Scientist: The target is a HigA family addiction module antitoxin from Kingella: MNSLLSAEPIHAGVILKSELAARGWTQNDLADIINRPPKTINQIITGKMGITADTAMQLSYALGISAETWLNLQSRYQLSLLAAESDKYADELHAFWATKCTISNGA

The starting nanobody, numbered sequentially along its chain, is: EVQLVESGGGLVQPGGSLTLSCAASGFTFSSYVMAWYRQAPGKKRELVAYIFTSGLTDYMDSVKGRFTISRDNAKNSVYLQMNSLRAEDTAVYYCAKDAGGGGRGGDGGFGYWGQGTLVTVSS

Folding the sequences together gives this model.
């Protein structure tokens, strides 16, 4: 339980949810402010939908956090997920190349 | 006018610790995302950590578990606790303020910077 805190990747939706709570806003409040469906807000917060440039600009005006910060949070999260997946397959790639080198030498 | 003044840099051995501080003035501190960036010799400036108005944080992968960003809104200050320092952490460290709503900042939305404080990790 404790070992998963802080260490897991944090997507922009987690940040968005926390920033709404700090302001006392519901997801519906934000949806009204930026004129988007509440389902869209929920999908961003749960990580099911990414933040587009248009949405990032709307969030910047509503929350006072720059659009580039929103987009960078998303990019950093997505890249960290890919890095974790690459680590998972690193041994497989190494084994593949080791096998390929052995076959070449033996052929 | 926005002013950010970093302090706490210095020379430290690998495995050592430092705490950086940033004193902020000229804006409503509690209303803005703050960050630490760093720039190693010959490299471009890179994000180290964010701290949001809610207190939630986000870190670059290479510093997770070793660095902790915090803020004290009563003192208009941001801190970076750096533990288990490595040679690769050698850089000038900058405190940065998010540009805010509608604004465009240079490095990832951050338009205001301090002068920086040098951290050197050397055996």
């Amino acid at each position: 339980m404790n070992s998963l805190l802080s260490a897991e990747p944090i997507h922009a939706g987690v940040i968005l949810k926390s920033e709404l709570a700090a302001r006392g806003w519901t997801q519906n409040d934000l949806a009204d402010i930026i004129n988007r469906p509440p389902k869209t807000i929920n999908q961003i917060i749960t990580g099911k939908m990414g933040i587009t440039a248009d949405t990032a600009m709307q969030l910047s005006y509503a929350l006072g956090i720059s659009a580039e910060t929103w987009l960078n949070l998303q990019s950093r999260y997505q890249l960290s997920l890919l890095a974790a997946e690459s680590d998972k397959y690193a041994d497989e790639l190494h084994a593949f190349w080791a096998t390929k080198c052995t076959i070449s030498n033996g052929a | 006018e926005v002013q950010l003044v970093e302090s706490g840099g210095g020379l430290v051995q690998p495995g050592g610790s430092l705490t950086l501080s940033c004193a902020a003035s000229g804006f409503t501190f509690s209303s803005y995302v703050m960050a630490w960036y760093r720039q190693a010799p010959g490299k471009k400036r890179e994000l180290v950590a964010y701290i949001f108005t809610s207190g939630l944080t986000d870190y670059m992968d290479s510093v997770k578990g070793r660095f902790t960003i915090s803020r004290d809104n009563a003192k208009n200050s941001v801190y970076l606790q750096m533990n288990s320092l490595r040679a690769e952490d050698t850089a000038v460290y900058y405190c940065a303020k998010d540009a805010g709503g509608g604004g465009r900042g240079g490095d990832g939305g951050f338009g205001y910077w301090g002068q920086g404080t040098l951290v050197t990790v050397s055996s």

All structures and outcomes here are computed rather than measured, with shifts in binding reflecting how a structure prediction model scores each interface.

How do L56V, G100S and G108N fare together?

Colleague: The variant ranks worse, so the starting design remains the current lead. Binder L56 lies against target V14 and I15, while the shorter valine keeps only I15. Binder G108 makes backbone hydrogen bonds to target T69 and N72, which asparagine loses, and binder S54 loses its bond to target S18. Position 100 only grazes the target either way. Any of these losses could contribute.

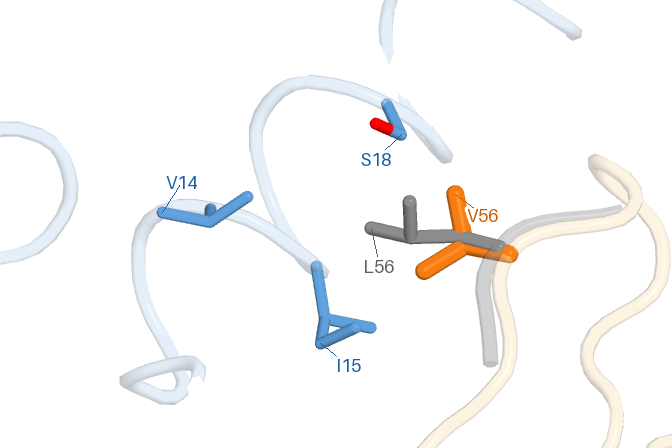
L56V is shown with the old side chain in gray, the new one in orange, and target V14, I15 and S18 in blue. Each close-up shows one of several predicted models, with close polar atoms joined by dashes; the text goes by what most predictions agree on, which may be fewer bonds.

Scientist: What about V33L, F52W and F110Y?

Colleague: Predicted affinity is far lower. In the current lead, V33 meets target I65, F52 rests against target I15, T69 and L73, and F110 only brushes target T69. The variant cannot be placed reliably, so its contacts are unknown. Larger side chains may crowd the interface, but no single change can be blamed.

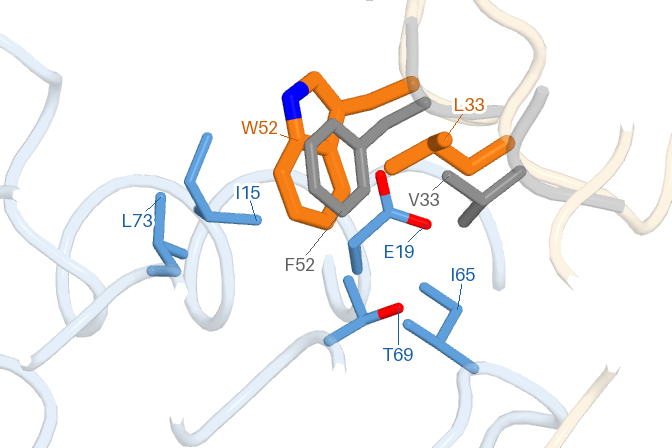
F52W and V33L are shown with target I15, E19, I65, T69 and L73.

Scientist: And F52M with Y59H and G102N?

Colleague: That variant is inferior by the score. Methionine in CDR2 keeps target I15 and L73 and adds E19 and I65, but both it and binder Y50 lose their packing with target T69. Binder H59 retains the backbone bond to target R76. In CDR3, N102 trades a backbone bond to target S60 for contact with Y61. The cost may lie in the missing ring, the missing bond or both.

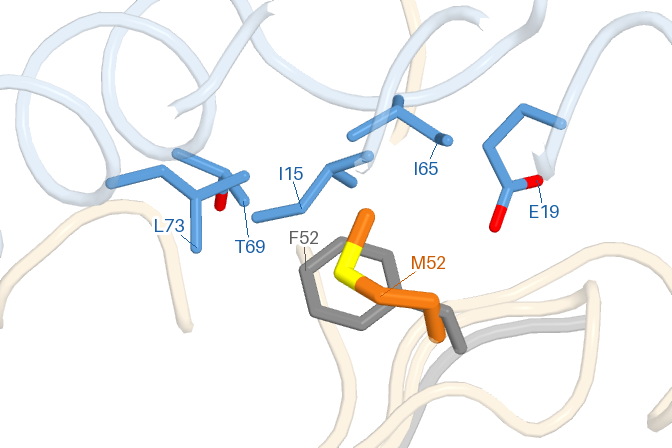
F52M is shown with target I15, E19, I65, T69 and L73.

Scientist: What does D58Y do alone?

Colleague: It ranks better and becomes the current lead. This CDR2 aspartate forms a salt bridge with target R76, whereas tyrosine lies against target I10, L73 and R76. Framework M60 also gains contact with that arginine, although binder Y59 loses its backbone bond to it. Covering this partly hydrophobic patch seems to be worth more than the charge pair.

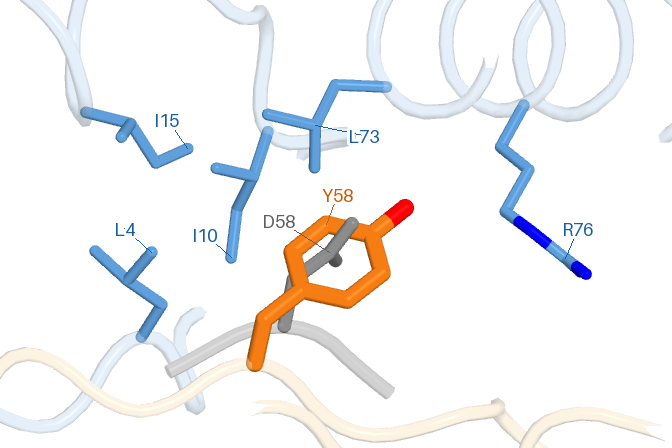
D58Y is shown with target L4, I10, I15, L73 and R76.

Scientist: With Y58 in place, how does L56F do?

Colleague: It is expected to be a stronger binder and is carried forward. In the D58Y design, leucine contacts target L4, I15 and S18, while phenylalanine covers I10, V14, I15 and S18. The broad ring probably fits this largely nonpolar surface more fully, even though binder G109 loses a backbone bond to target S66.

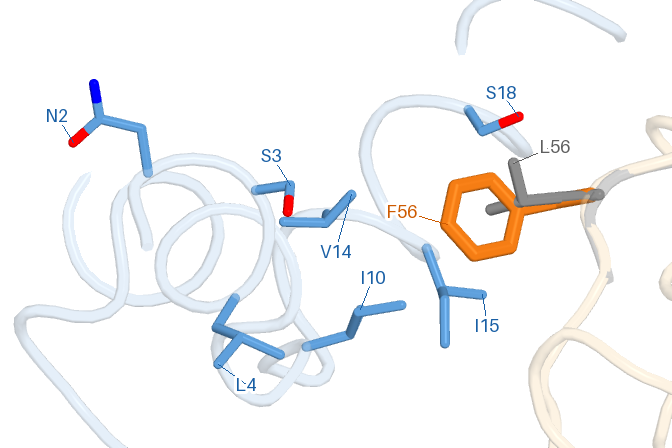
L56F is shown with target residues including L4, I10, V14, I15 and S18.

Scientist: What happens with G101A in CDR3?

Colleague: It ranks about the same and is not kept. Glycine skims target S60, G64 and I65, and alanine settles against target Y61. That small nonpolar contact brings no evident gain by itself.

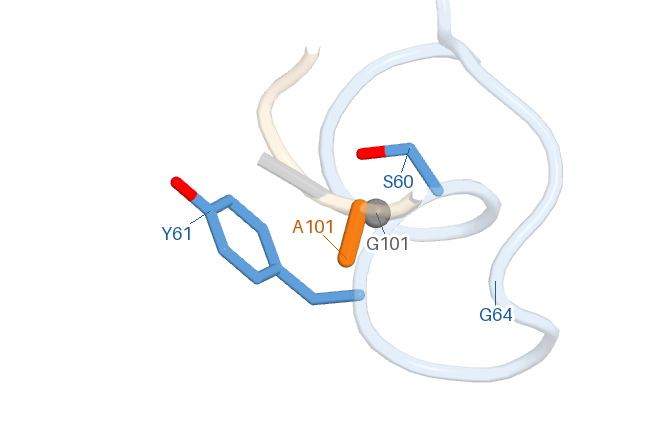
G101A is shown with target S60, Y61 and G64.

Scientist: And T53L in CDR2?

Colleague: It is predicted to be harmless, and the current lead stands. Threonine's hydrogen bond to target E19 disappears, leaving leucine only loosely near target E19, R23 and I65. Framework L47 gains contact with target R76. The bond appears either dispensable or compensated for.

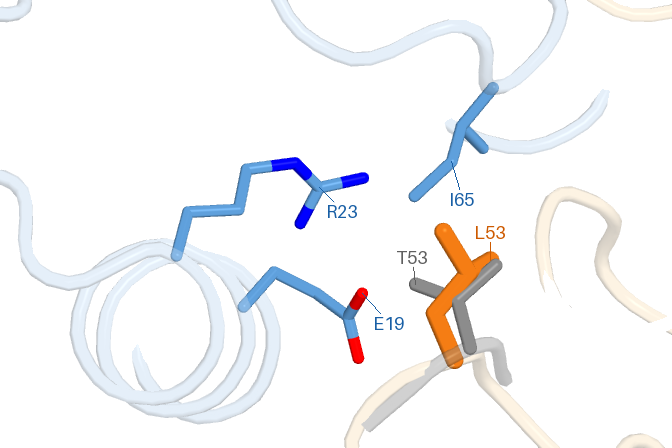
T53L is shown with target E19, R23 and I65.

Scientist: How about R104G?

Colleague: Predicted affinity is essentially unchanged, so arginine stays. This CDR3 side chain has no lasting contact with the target, and glycine only brushes target E68, so there seems to be little to lose or gain.

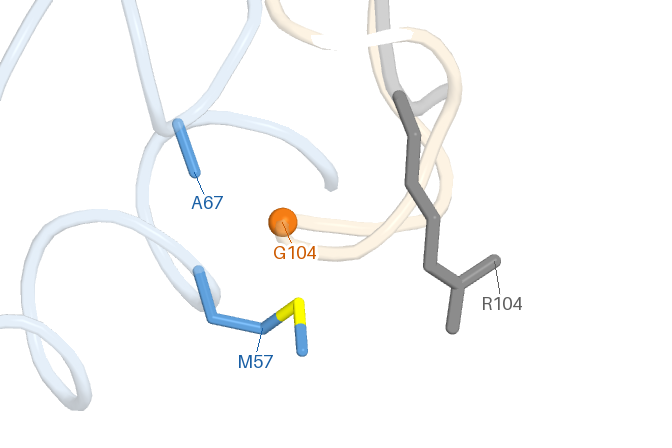
R104G is shown with target M57 and A67, with the old binder laid onto the new pose.

Scientist: What does A99S do?

Colleague: It ranks level with the current lead and is set aside. The CDR3 alanine hardly reaches target S66, and serine's added hydroxyl finds no steady partner on the target.

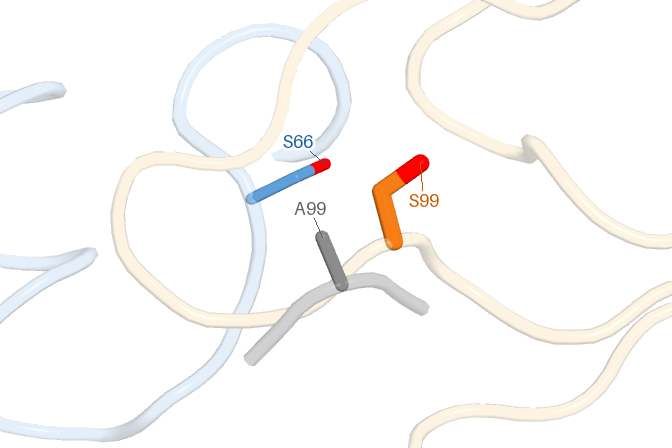
A99S is shown with target S66.

Scientist: And S54Y?

Colleague: That is predicted to be very harmful. This CDR2 serine nestles against target S18 and E19, hydrogen bonding to both and also bonding to E19 through its backbone. Tyrosine instead lies against target A22 and R23, probably because it is too large for the serine's place. A backbone bond gained between binder G108 and target N72 does not make up the difference.

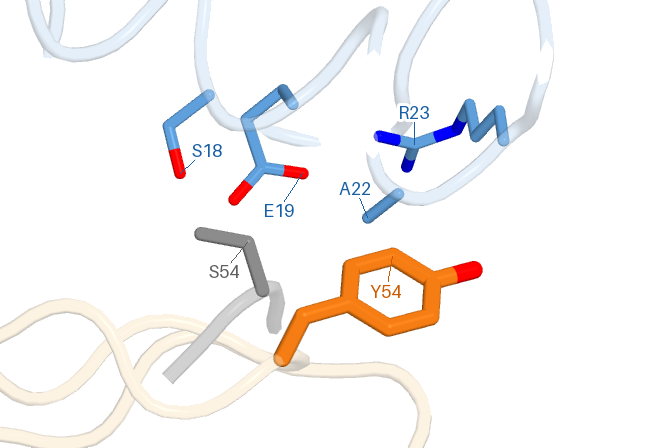
S54Y is shown with target S18, E19, A22 and R23.

Scientist: How does F52V compare?

Colleague: It ranks far worse. In the current lead, the phenylalanine spans target I15, E19, I65, T69 and L73, linking separate stretches of the target chain. The variant has no trustworthy modelled placement, but valine is plausibly too short to bridge them.

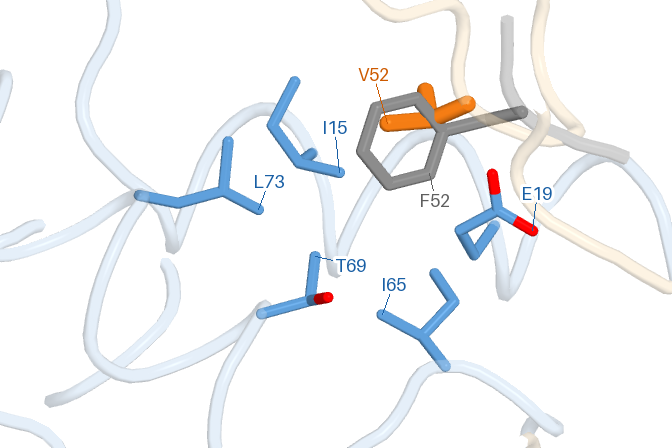
F52V is shown with target I15, E19, I65, T69 and L73.

Scientist: What about S54V?

Colleague: It is expected to be a much weaker binder. Valine still touches target S18 and E19 and adds A22, but the serine's hydrogen bonds vanish, and binder F52 loses contact with target E19. Taken with S54Y, this suggests that the site needs a small side chain able to hydrogen bond.

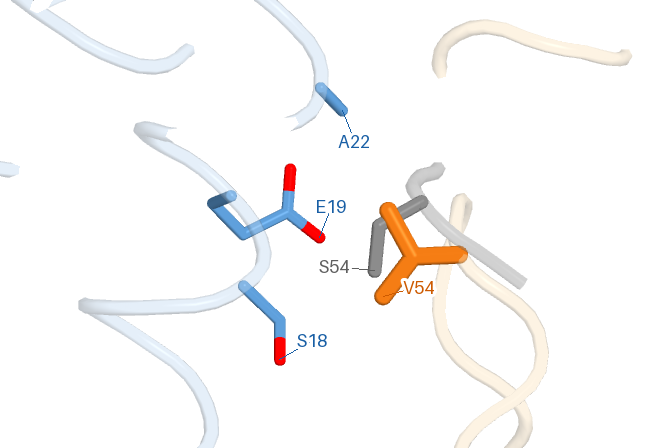
S54V is shown with target S18, E19 and A22.

Scientist: And F52I, T53K and Y58F together?

Colleague: The variant is far inferior by the score. The changes affect the ring at 52, the threonine bonded to target E19, and the tyrosine against target L73 and R76. No dependable arrangement emerges to show new contacts. F52V makes the loss of the ring a reasonable suspect, though the other changes may contribute.

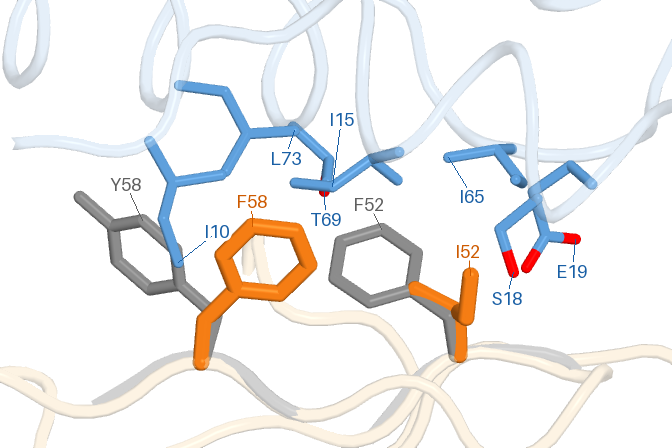
F52I and Y58F are shown with target residues including I10, I15, T69 and L73, with the variant laid onto the earlier design's pose.

Scientist: What comes of F56Y?

Colleague: Predicted affinity holds about steady, and phenylalanine stays. Tyrosine keeps target V14, I15 and S18 but loses I10. Either aromatic ring seems to serve, with no benefit from the hydroxyl.

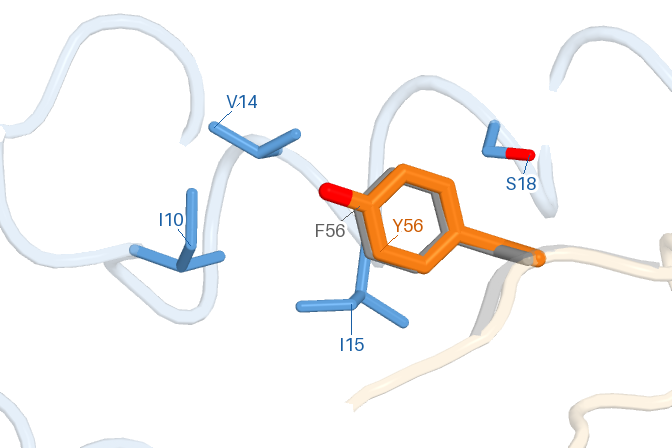
F56Y is shown with target I10, V14, I15 and S18.

Scientist: And D98Q in CDR3?

Colleague: Predicted affinity is far lower. Aspartate sits against target S66 and hydrogen bonds to its backbone and side chain, as well as to target T69. Glutamine is longer and uncharged, so it may be unable to reproduce that network, although the variant's placement is too uncertain to tell.

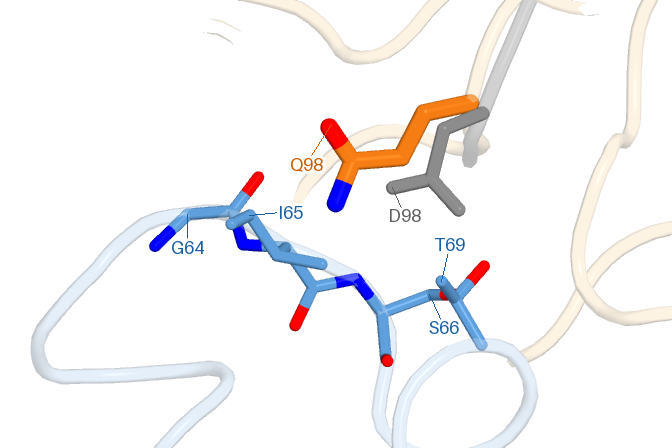
D98Q is shown with target G64, I65, S66 and T69, with the variant laid onto the earlier design's pose.

Scientist: How do G101A, R104G and G111D fare together?

Colleague: The combination is predicted to be helpful and becomes the current lead. Binder A101 rests against target Y61, replacing glycine's glancing contacts, and G104 makes a backbone bond to target E68 that arginine lacks. Binder G100 and G102 gain backbone-to-backbone bonds with target S66 and A67, respectively, and framework L47 meets target R76. Position 111 has no steady contact before or after. Since G101A and R104G are each neutral alone and G111D is never isolated, none gets sole credit. Together they may reshape CDR3 so that its backbone fits the target more closely.

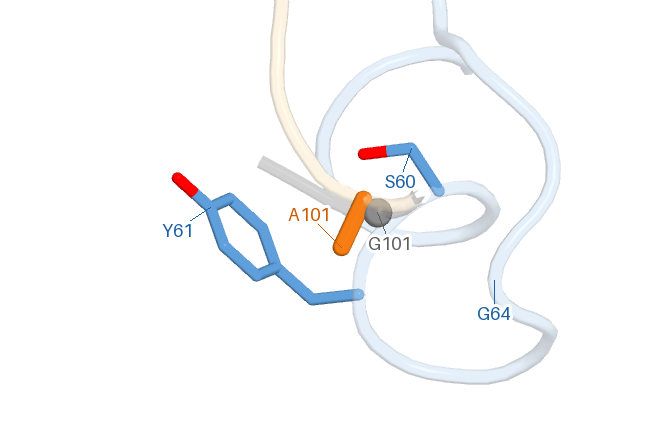
G101A is shown with target S60, Y61 and G64.

Scientist: What about S31G in CDR1?

Colleague: It ranks about the same and is not adopted. Serine and glycine both merely graze target G64. Framework L47 loses its contact with target R76 at no apparent cost.

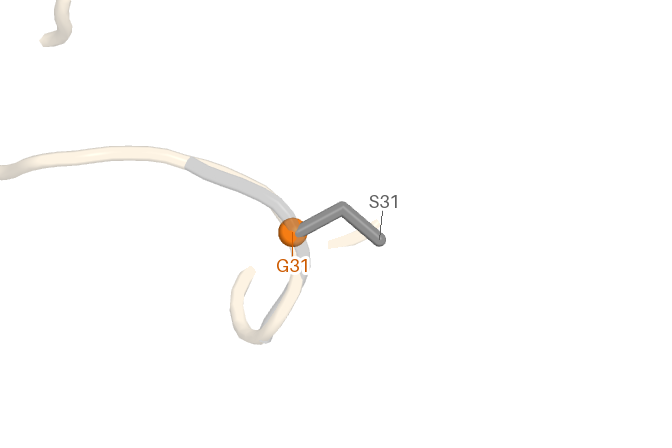
S31G is shown with no target residue close enough to be drawn.

Scientist: Which design is best overall?

Colleague: The one carrying L56F, D58Y, G101A, R104G and G111D, which ranks far better than the start and has a confidently predicted interface: EVQLVESGGGLVQPGGSLTLSCAASGFTFSSYVMAWYRQAPGKKRELVAYIFTSGFTYYMDSVKGRFTISRDNAKNSVYLQMNSLRAEDTAVYYCAKDAGAGGGGGDGGFDYWGQGTLVTVSS

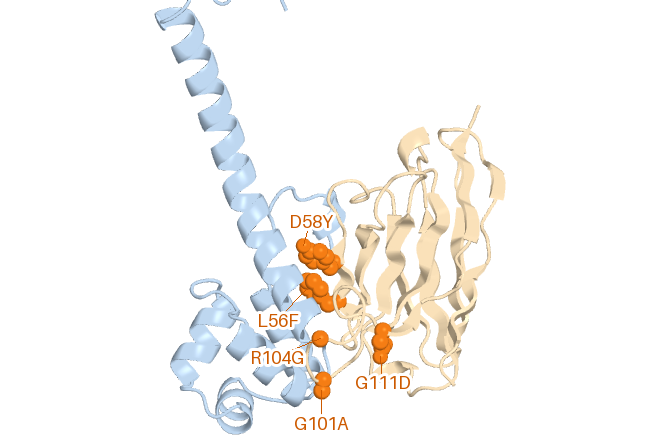
The final complex is shown with the target in pale blue, the binder in pale orange, and side chains that differ from the start as orange spheres.

Scientist: So what does this target want from a binder?

Colleague: The predictions favor an aromatic CDR2 over the target's hydrophobic patch of I10, V14, I15 and L73. That means phenylalanine at binder position 52, phenylalanine or tyrosine at 56, and tyrosine rather than aspartate at 58, beside target R76. They also favor short polar anchors, with binder S54 bonding to target S18 and E19, and binder D98 to target S66 and T69. CDR3 does best with A101, G104 and D111 as a set, in a glycine-rich loop whose backbone bonds to target S60, S66, A67, E68 and N72.

Binder positions 31, 53 and 99 tolerate the single changes tried. The predictions argue against a bulky or nonpolar residue at 54, glutamine at 98, and replacing F52: every variant that replaces it ranks lower, although only valine is tried alone.